The target was the DUF1905 domain-containing protein from Parasphingorhabdus, or possibly one domain of it.

Target sequence: MSNHAYMITNELWTWTSENRRGNYHFLSVPDDIEKEIRTHAAVRRLELGLPTKRGWGAVKVEATIGKTVWQTSMFPGIDENAYVLPVKASVRKAEGIVVGNKVSCKLELL

Starting nanobody (VHH), numbered sequentially rather than by an antibody scheme: DVQLQASGGGSVQAGGSLRLSCVASQNGVFSYNMGWYRQVPGSQRERVALIFLDVIDYAGSVEGRFTISRDNAKNSIYLQMNNLKPEDSAVYYCRAKYGGTYWGQGTQVTVSS

Predicted starting complex, target first:
């Protein structure tokens, strides 16, 4: 299915490195949705004759929160196997979302 | 399947240096999330150094003394450990996330007073 959309709703959370100016904001991707997306991506790559993996396990997606649409990747978190979706500052500002808010996000496989 | 092979441990006097190496069995394993962890018997494994995307992070106890690095041409990451202290004694494990989570077998570091 070329344009299947997936919906997630989770709390926005943040990670800040101890010693470096690194800060990410994430939505966790539910395991069942992550597996569906990854399976769909793998099948699509095989059908198109592309490499069996797109590098380190990241899955490119188009994400939508409210009115804001952007391209990003979902990938496993720092210490967990669960996939995370980074939500960049411009999106958070445009949609007025902060850490602790429950956020609904549409994901479409690119 | 991906395998990680850690090496470079040993015994040193306090104030000394060691360089740990970790070699992956496949290209591309050290792409976005890799690091070094250590464990003392009876304690939980703790993260010592991390490369996550373009961010490098260290545990506070090793900041300024340890340096993680990556050489993708050699499918390797390293931990340069300077000014070692007895409390750095542990088994050191490399880890990578690459479609799954993979651990090296560990290499013992022993620092004597």

All structures and effects on binding described here were computed by a prediction model, not measured in the laboratory.

The first design carried S31A+N33L+I56F, and given these mutations the model expected greatly diminished binding relative to the starting nanobody. In the binder's CDR1, S31 had rested against target W56, and N33 had hydrogen-bonded to the backbone of target G77 and I78. Binder I56, in CDR2, had only grazed target R20. Leucine cannot make the side-chain hydrogen bonds of asparagine, which may have mattered, but the mutant could not be placed reliably and the three changes could not be separated. The starting sequence remained the baseline.

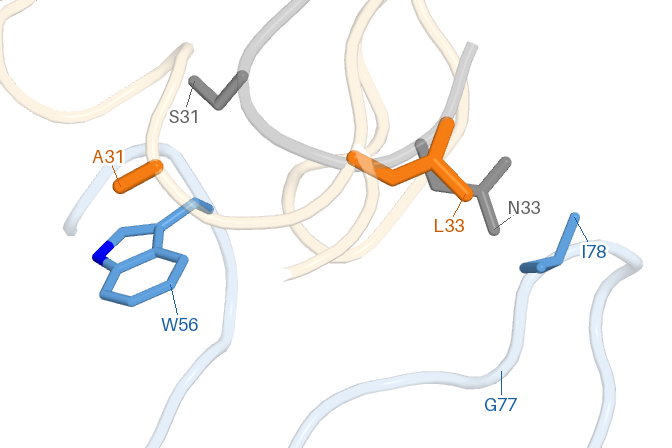
Binder mutations N33L and S31A beside target W56, G77 and I78, with old side chains in gray, new ones in orange and target residues in blue. In every panel, a dashed line is a polar contact in that particular model; the text counts only contacts that most of the models share.

In terms of predicted binding, D57T in CDR2 was a step backward from the baseline. The binder's aspartate had packed against target S17 and E18 and hydrogen-bonded to the backbone of E18 and N19, although this put it near the like charge of E18. Threonine removed that charge, yet no dependable complex emerged. A carboxylate is a good acceptor for backbone amides, and that role probably outweighed any repulsion.

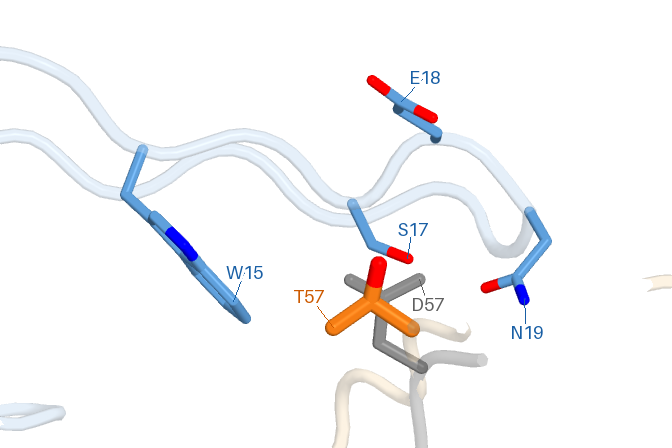
Binder mutation D57T with target W15, S17, E18 and N19.

In the I56D variant, modelled recognition of the target was poorer. The binder's isoleucine had lain just within reach of target R20, so an aspartate might in principle have formed a salt bridge there. The model settled on no clear binding mode, however, and so offered no evidence for such a pair.

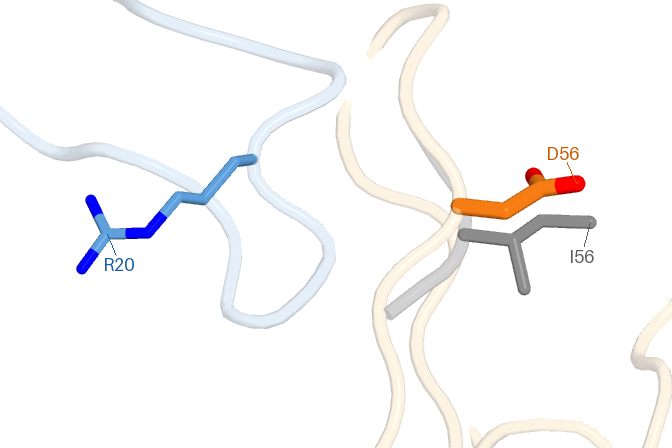
Binder mutation I56D beside target R20.

Given I56S, the model again expected diminished binding, and it could not position the nanobody with confidence. Serine is small and neutral, so the charge of aspartate could not be the whole explanation at this position. The glancing contact with target R20 explained neither result. Possibly the isoleucine helped support the binder's own CDR2.

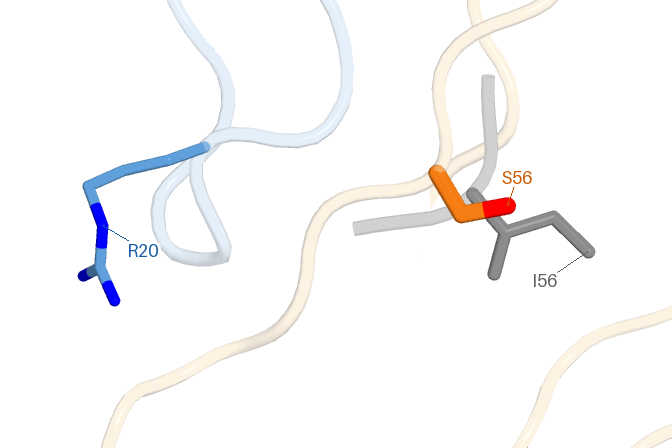
Binder mutation I56S beside target R20.

For predicted binding, Y32F in CDR1 was a loss against the baseline. The binder's tyrosine had packed against target W56, F75 and P76 and hydrogen-bonded to the backbone of P76. Phenylalanine keeps the ring and lacks only the hydroxyl, yet the resulting pose was uncertain. This suggested that the polar tip helped seat the ring in the starting complex.

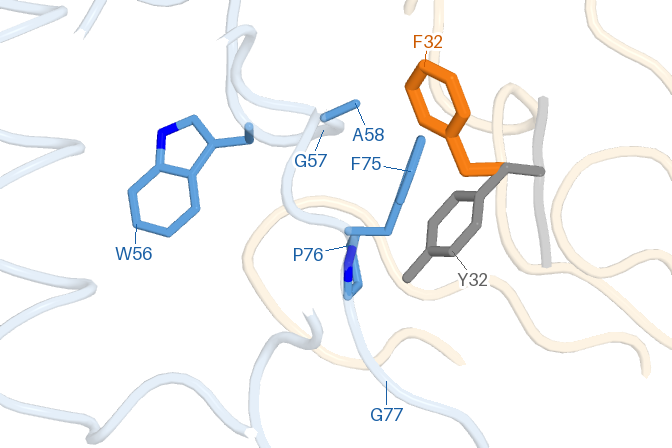
Binder mutation Y32F with target W56, G57, A58, F75, P76 and G77.

With D57Y, computed recognition of the target was much poorer. No trustworthy arrangement replaced the one in which the binder's aspartate had engaged the backbone of target E18 and N19. Like threonine, tyrosine lacks the carboxylate, and it also brings a large ring to a loop that had been contacting a short side chain. That bulk may account for the heavier penalty.

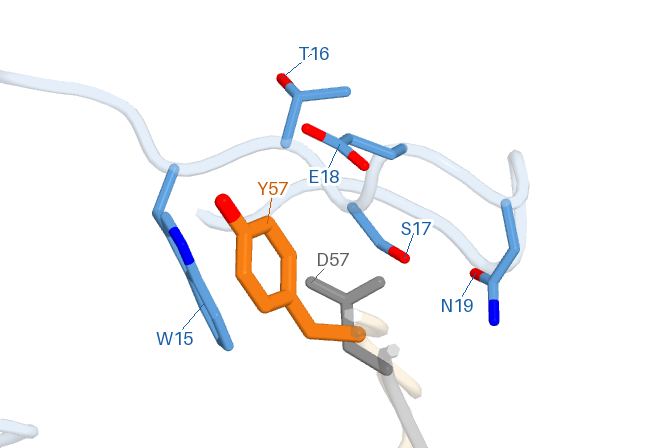
Binder mutation D57Y alongside target residues W15 through N19.

Given Y98G in CDR3, the model expected improved binding. The binder's tyrosine had packed on target G55 and W56 and hydrogen-bonded to the G55 backbone, whereas the glycine used its own backbone to bond to target Y83. Other binder residues took up the vacated partners: V2 and V29 packed on target W56, and Y32 bonded to the backbone of target G55. In exchange, binder N33 and R95 lost their bonds to the target I78 backbone, and binder K97 no longer packed on target G77.

My reading is that the tyrosine, despite its contacts, had obstructed a better fit around target W56. Y98G was carried forward as the new baseline.

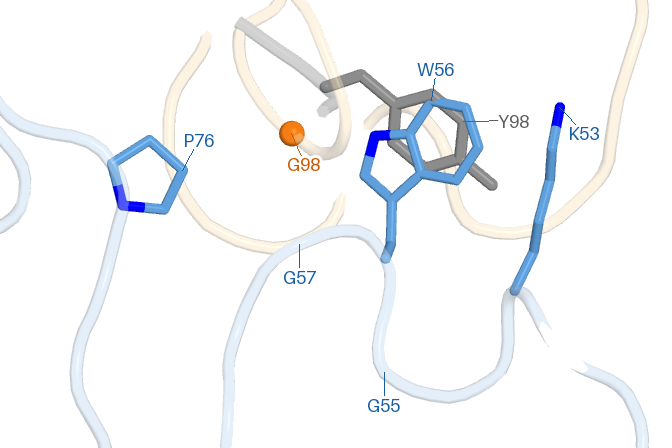
Binder mutation Y98G with target K53, G55, W56, G57 and P76.

In terms of modelled binding, D57E was a step down from this baseline. The binder's glutamate packed on target W15 and hydrogen-bonded to it, abandoning the aspartate's contacts with target S17, E18 and N19. Farther away, binder N33 lost a bond to the target P76 backbone, binder R95 a salt bridge to target E80, and binder G98 its bond to target Y83. Since the charge was unchanged, one extra methylene seemed enough to spoil the fit. Together with the threonine and tyrosine results, this pointed to a need for a carboxylate at exactly the reach of aspartate.

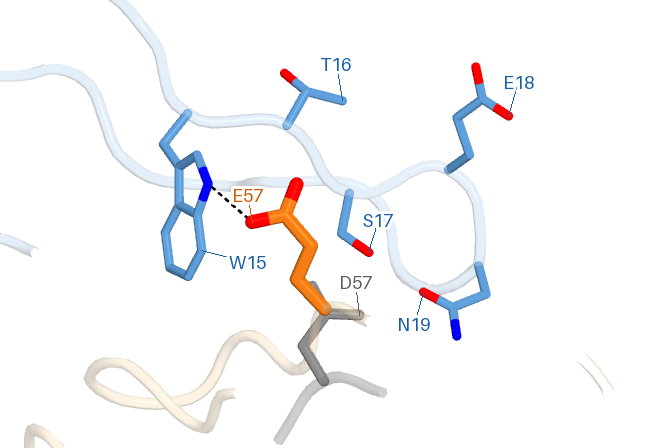
Binder mutation D57E alongside target residues W15 through N19.

In the G28Y+N33T+M34V variant, with all three mutations in CDR1, predicted recognition of the target was much better. Binder G28 had scarcely reached target W56, but the tyrosine packed on both K53 and W56 of the target and bonded to W56 through its backbone. Binder T33 kept the hydrogen bonds that asparagine had been making to the backbone of target P76 and G77, and added packing on target I78. Binder position 34 had no persistent target contact before or after.

Binder Y32 shifted as well, gaining packing on target G57 and P76 while losing F75 and its bond to G55. Binder F52 gained target G77, and binder V2 left target W56. An aromatic ring suits a tryptophan and the aliphatic stem of a lysine, while threonine offers both a hydroxyl and a methyl. Either could have helped, but no mutation was tested alone. All three joined Y98G in the baseline.

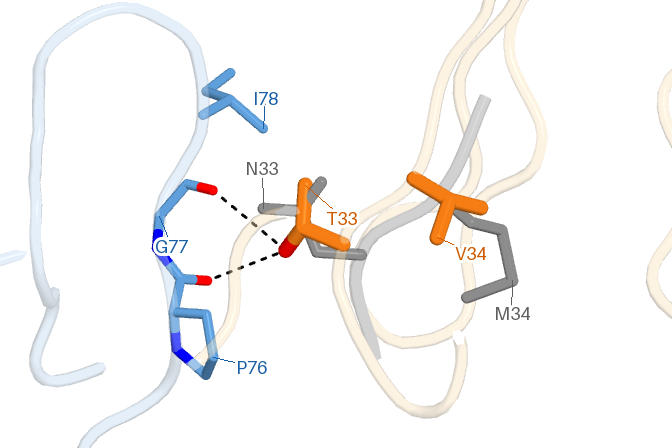
Binder mutations N33T and M34V with target P76, G77 and I78.

Given F52Q+V55T+A59K in CDR2, the model expected sharply diminished binding and found no convincing complex. Binder F52 had packed among target W15, F26, G77 and I78, binder V55 had leaned on target W15, and binder A59 had only brushed target E18. Putting a polar glutamine into that largely hydrophobic patch was the likeliest cause, though the other two mutations could have contributed.

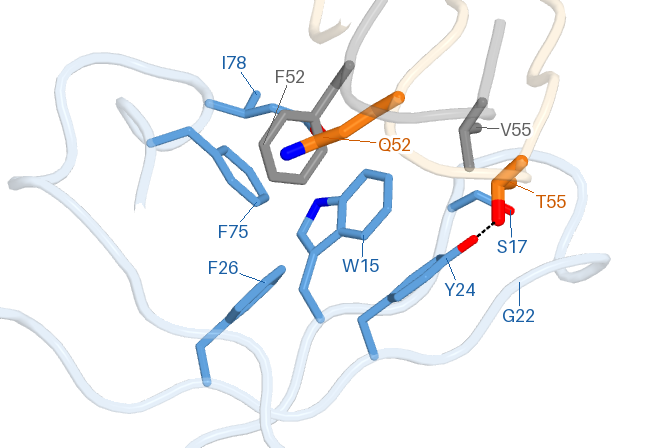
Binder mutations F52Q and V55T with target W15, S17, G22, Y24, F26, F75 and I78.

In terms of predicted binding, V55N was neither a gain nor a loss. The binder's asparagine still packed on target W15 and added hydrogen bonds to target Y24 and the G22 backbone, while the backbone of binder L53 also bonded to target Y24. Against this, binder D54 lost its bond to target Y24, binder L50 its packing on target W15, and binder Y28 its packing on target K53. Binder D57 also came close to the like charge of target E18. The position tolerated a polar residue, but the changes apparently cancelled, and valine stayed in the baseline.

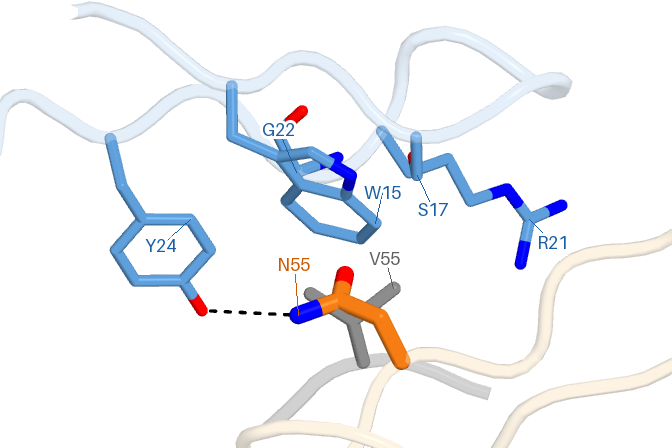
Binder mutation V55N with target W15, S17, R21, G22 and Y24.

In the Y28W+Y32L+Y102F variant, modelled recognition was poorer. Binder W28 still packed on target K53 and W56, but exchanged the bond to W56 for one to the K53 backbone. In CDR3, binder F102 packed on target W56 as the tyrosine had. The clearest change was at binder position 32, where tyrosine had packed on target W56, G57, A58 and P76 and leucine hardly reached that surface.

Binder V29 also lost its hold on target W56, and binder T33 its bond to target G77. New contacts from binder V55 to target G22 and from the binder G99 backbone to target W56 did not compensate. I suspect the shorter residue at 32, since Y32F had also fared badly, but this design did not isolate it.

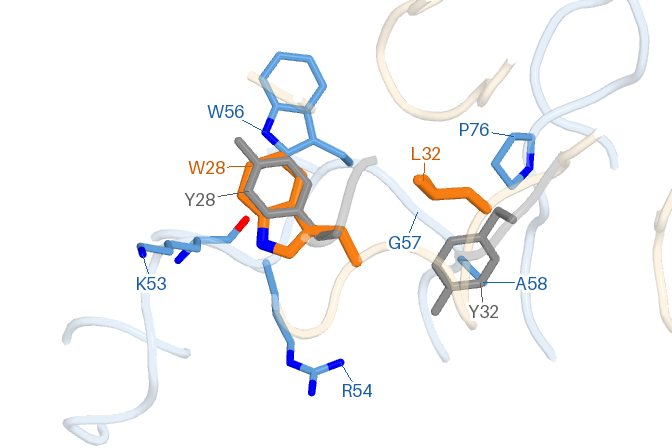
Binder mutations Y28W and Y32L with target K53, R54, W56, G57, A58 and P76.

Given L53P in CDR2, the model expected far weaker binding, with no reliable placement of the nanobody. The binder's leucine had fitted against the aromatic cluster of target Y24, F26 and F75. Proline has less reach, lacks a backbone NH and restricts the chain, so it could have both removed that packing and distorted the loop carrying binder F52.

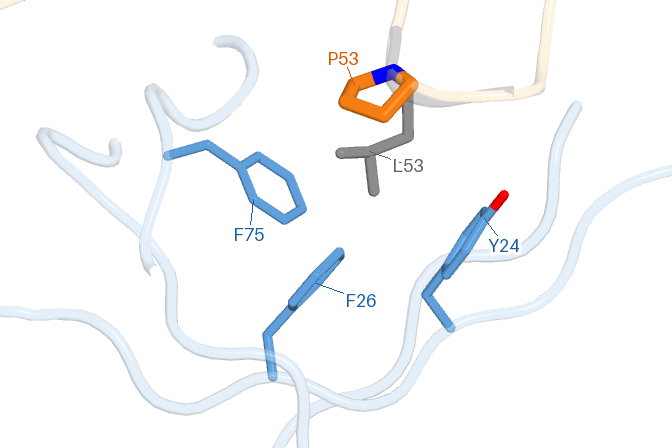
Binder mutation L53P against target Y24, F26 and F75.

For computed binding, V55I+G98M+G99N was a large step backward. Binder I55 extended the valine's packing from target W15 to G22 and Y24. In CDR3, binder M98 packed on target W56 and kept the backbone bond to target Y83, but lost the main-chain bond that glycine had made with target G57. Binder N99, like the glycine before it, only skimmed target R38 and Y83.

Although binder K97 gained packing on target A82, binder Y28 lost its contacts with target K53 and W56. As with the original tyrosine, a bulky side chain at binder position 98 may have competed with CDR1 for target W56. That would fit the gain from Y98G, although the accompanying mutations left the cause open.

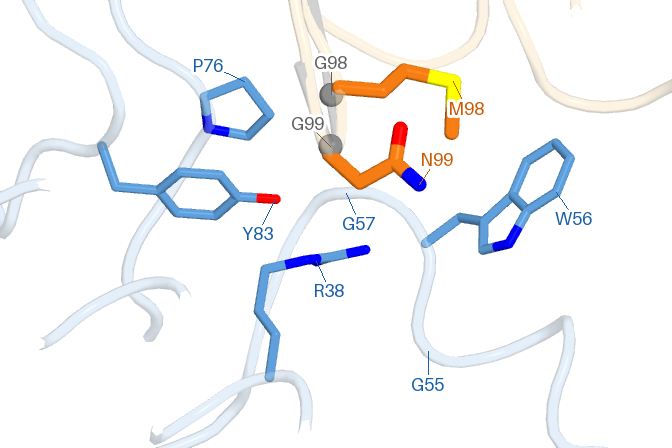
Binder mutations G98M and G99N with target R38, G55, W56, G57, P76 and Y83.

In the Y28F+F52P+L53F variant, predicted recognition was much poorer, and the pose was too uncertain to interpret. Binder Y28 had covered target K53 and W56, while binder F52 and L53 together had covered the hydrophobic surface around target W15, Y24, F26, F75 and I78. Losing the ring at 52 to proline while enlarging its neighbour plausibly disrupted that fit. The effect of removing the hydroxyl at 28 could not be judged separately.

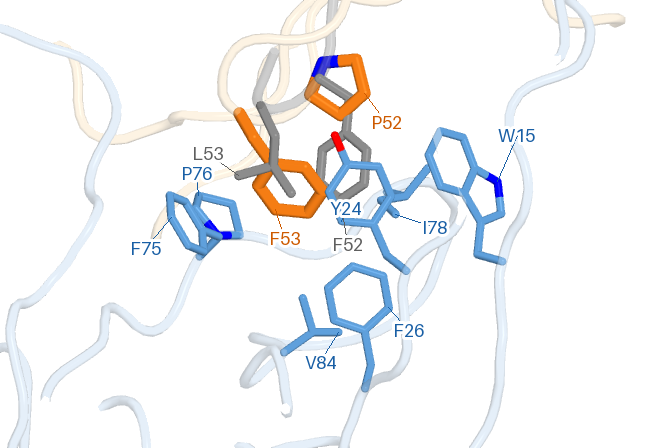
Binder mutations L53F and F52P with target W15, Y24, F26, F75, P76, I78 and V84.

Given K97M in CDR3, the model expected improved binding. The binder's lysine had packed on target G77 and I78 and hydrogen-bonded to the backbone of target D79 and N81. Methionine kept the packing and gave up those bonds, and the backbone of binder G60 also lost its bond to target E18. Lost contacts do not by themselves explain a gain. Perhaps the hydrocarbon part of the lysine had been the useful part, and methionine supplied similar packing without the cost of partly burying a charge. K97M entered the baseline.

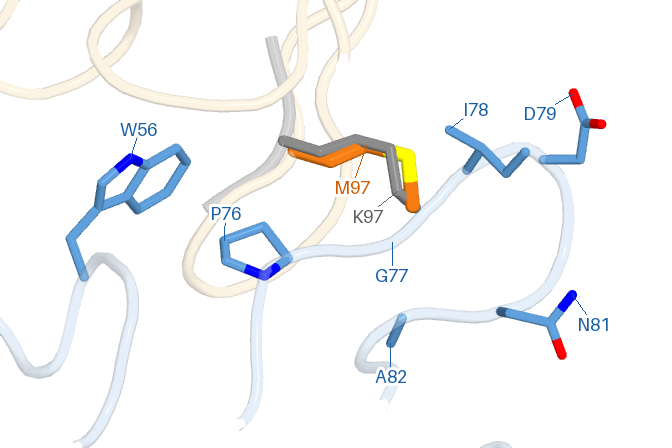
Binder mutation K97M with target W56, P76, G77, I78, D79, N81 and A82.

In terms of predicted binding, F52W was a major setback from that baseline, and the model lost confidence in the complex. The binder's phenylalanine had nestled among target W15, F26, G77, I78 and V84. Tryptophan is also aromatic, but its larger ring probably did not fit. With the glutamine and proline designs, which both carried other mutations, this suggested a site sensitive to size and shape as well as hydrophobicity.

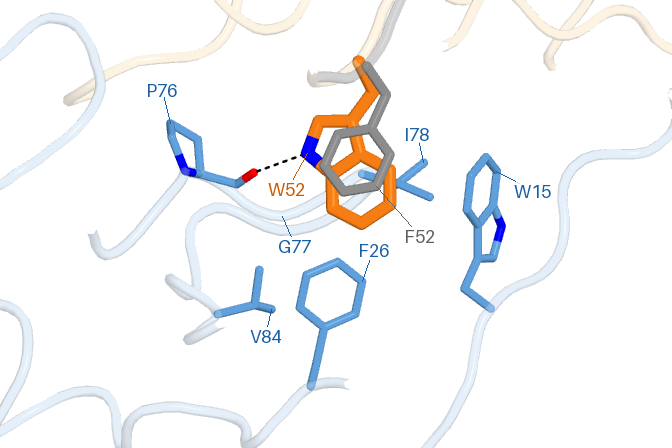
Binder mutation F52W among target W15, F26, P76, G77, I78 and V84.

The best design overall was therefore G28Y+N33T+M34V+K97M+Y98G, which had a confidently modelled interface and far better predicted binding than the starting nanobody.

Final sequence: DVQLQASGGGSVQAGGSLRLSCVASQNYVFSYTVGWYRQVPGSQRERVALIFLDVIDYAGSVEGRFTISRDNAKNSIYLQMNNLKPEDSAVYYCRAMGGGTYWGQGTQVTVSS

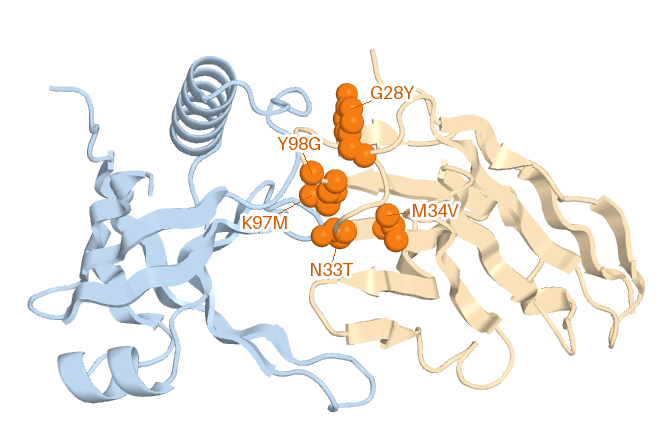
The whole final complex, with the target in pale blue, the binder in pale orange and side chains that differ from the start as orange spheres.

Taken together, the predictions favored a binder that surrounded target W56 while filling the hydrophobic surface formed by target W15, Y24, F26, F75 and I78. Binder Y28, V29, Y32 and Y102 enclosed the tryptophan, and glycine at binder position 98 seemed to leave them room while its backbone bonded to target G57 and Y83. The hydrophobic surface was best served by phenylalanine at binder position 52 and leucine at 53, supported by L50 and V55, although asparagine did about as well at 55.

Along target P76, G77 and I78, the model favored a small hydrogen-bonding residue at binder position 33 and an uncharged methionine at 97, with binder R47 and R95 engaging target D79. At the backbone of target E18 and N19, it preferred aspartate at binder position 57 to every alternative tried. The predictions argued against replacing binder Y32, making binder I56 polar, enlarging or removing the ring at 52, putting proline at 52 or 53, and placing bulk at 98.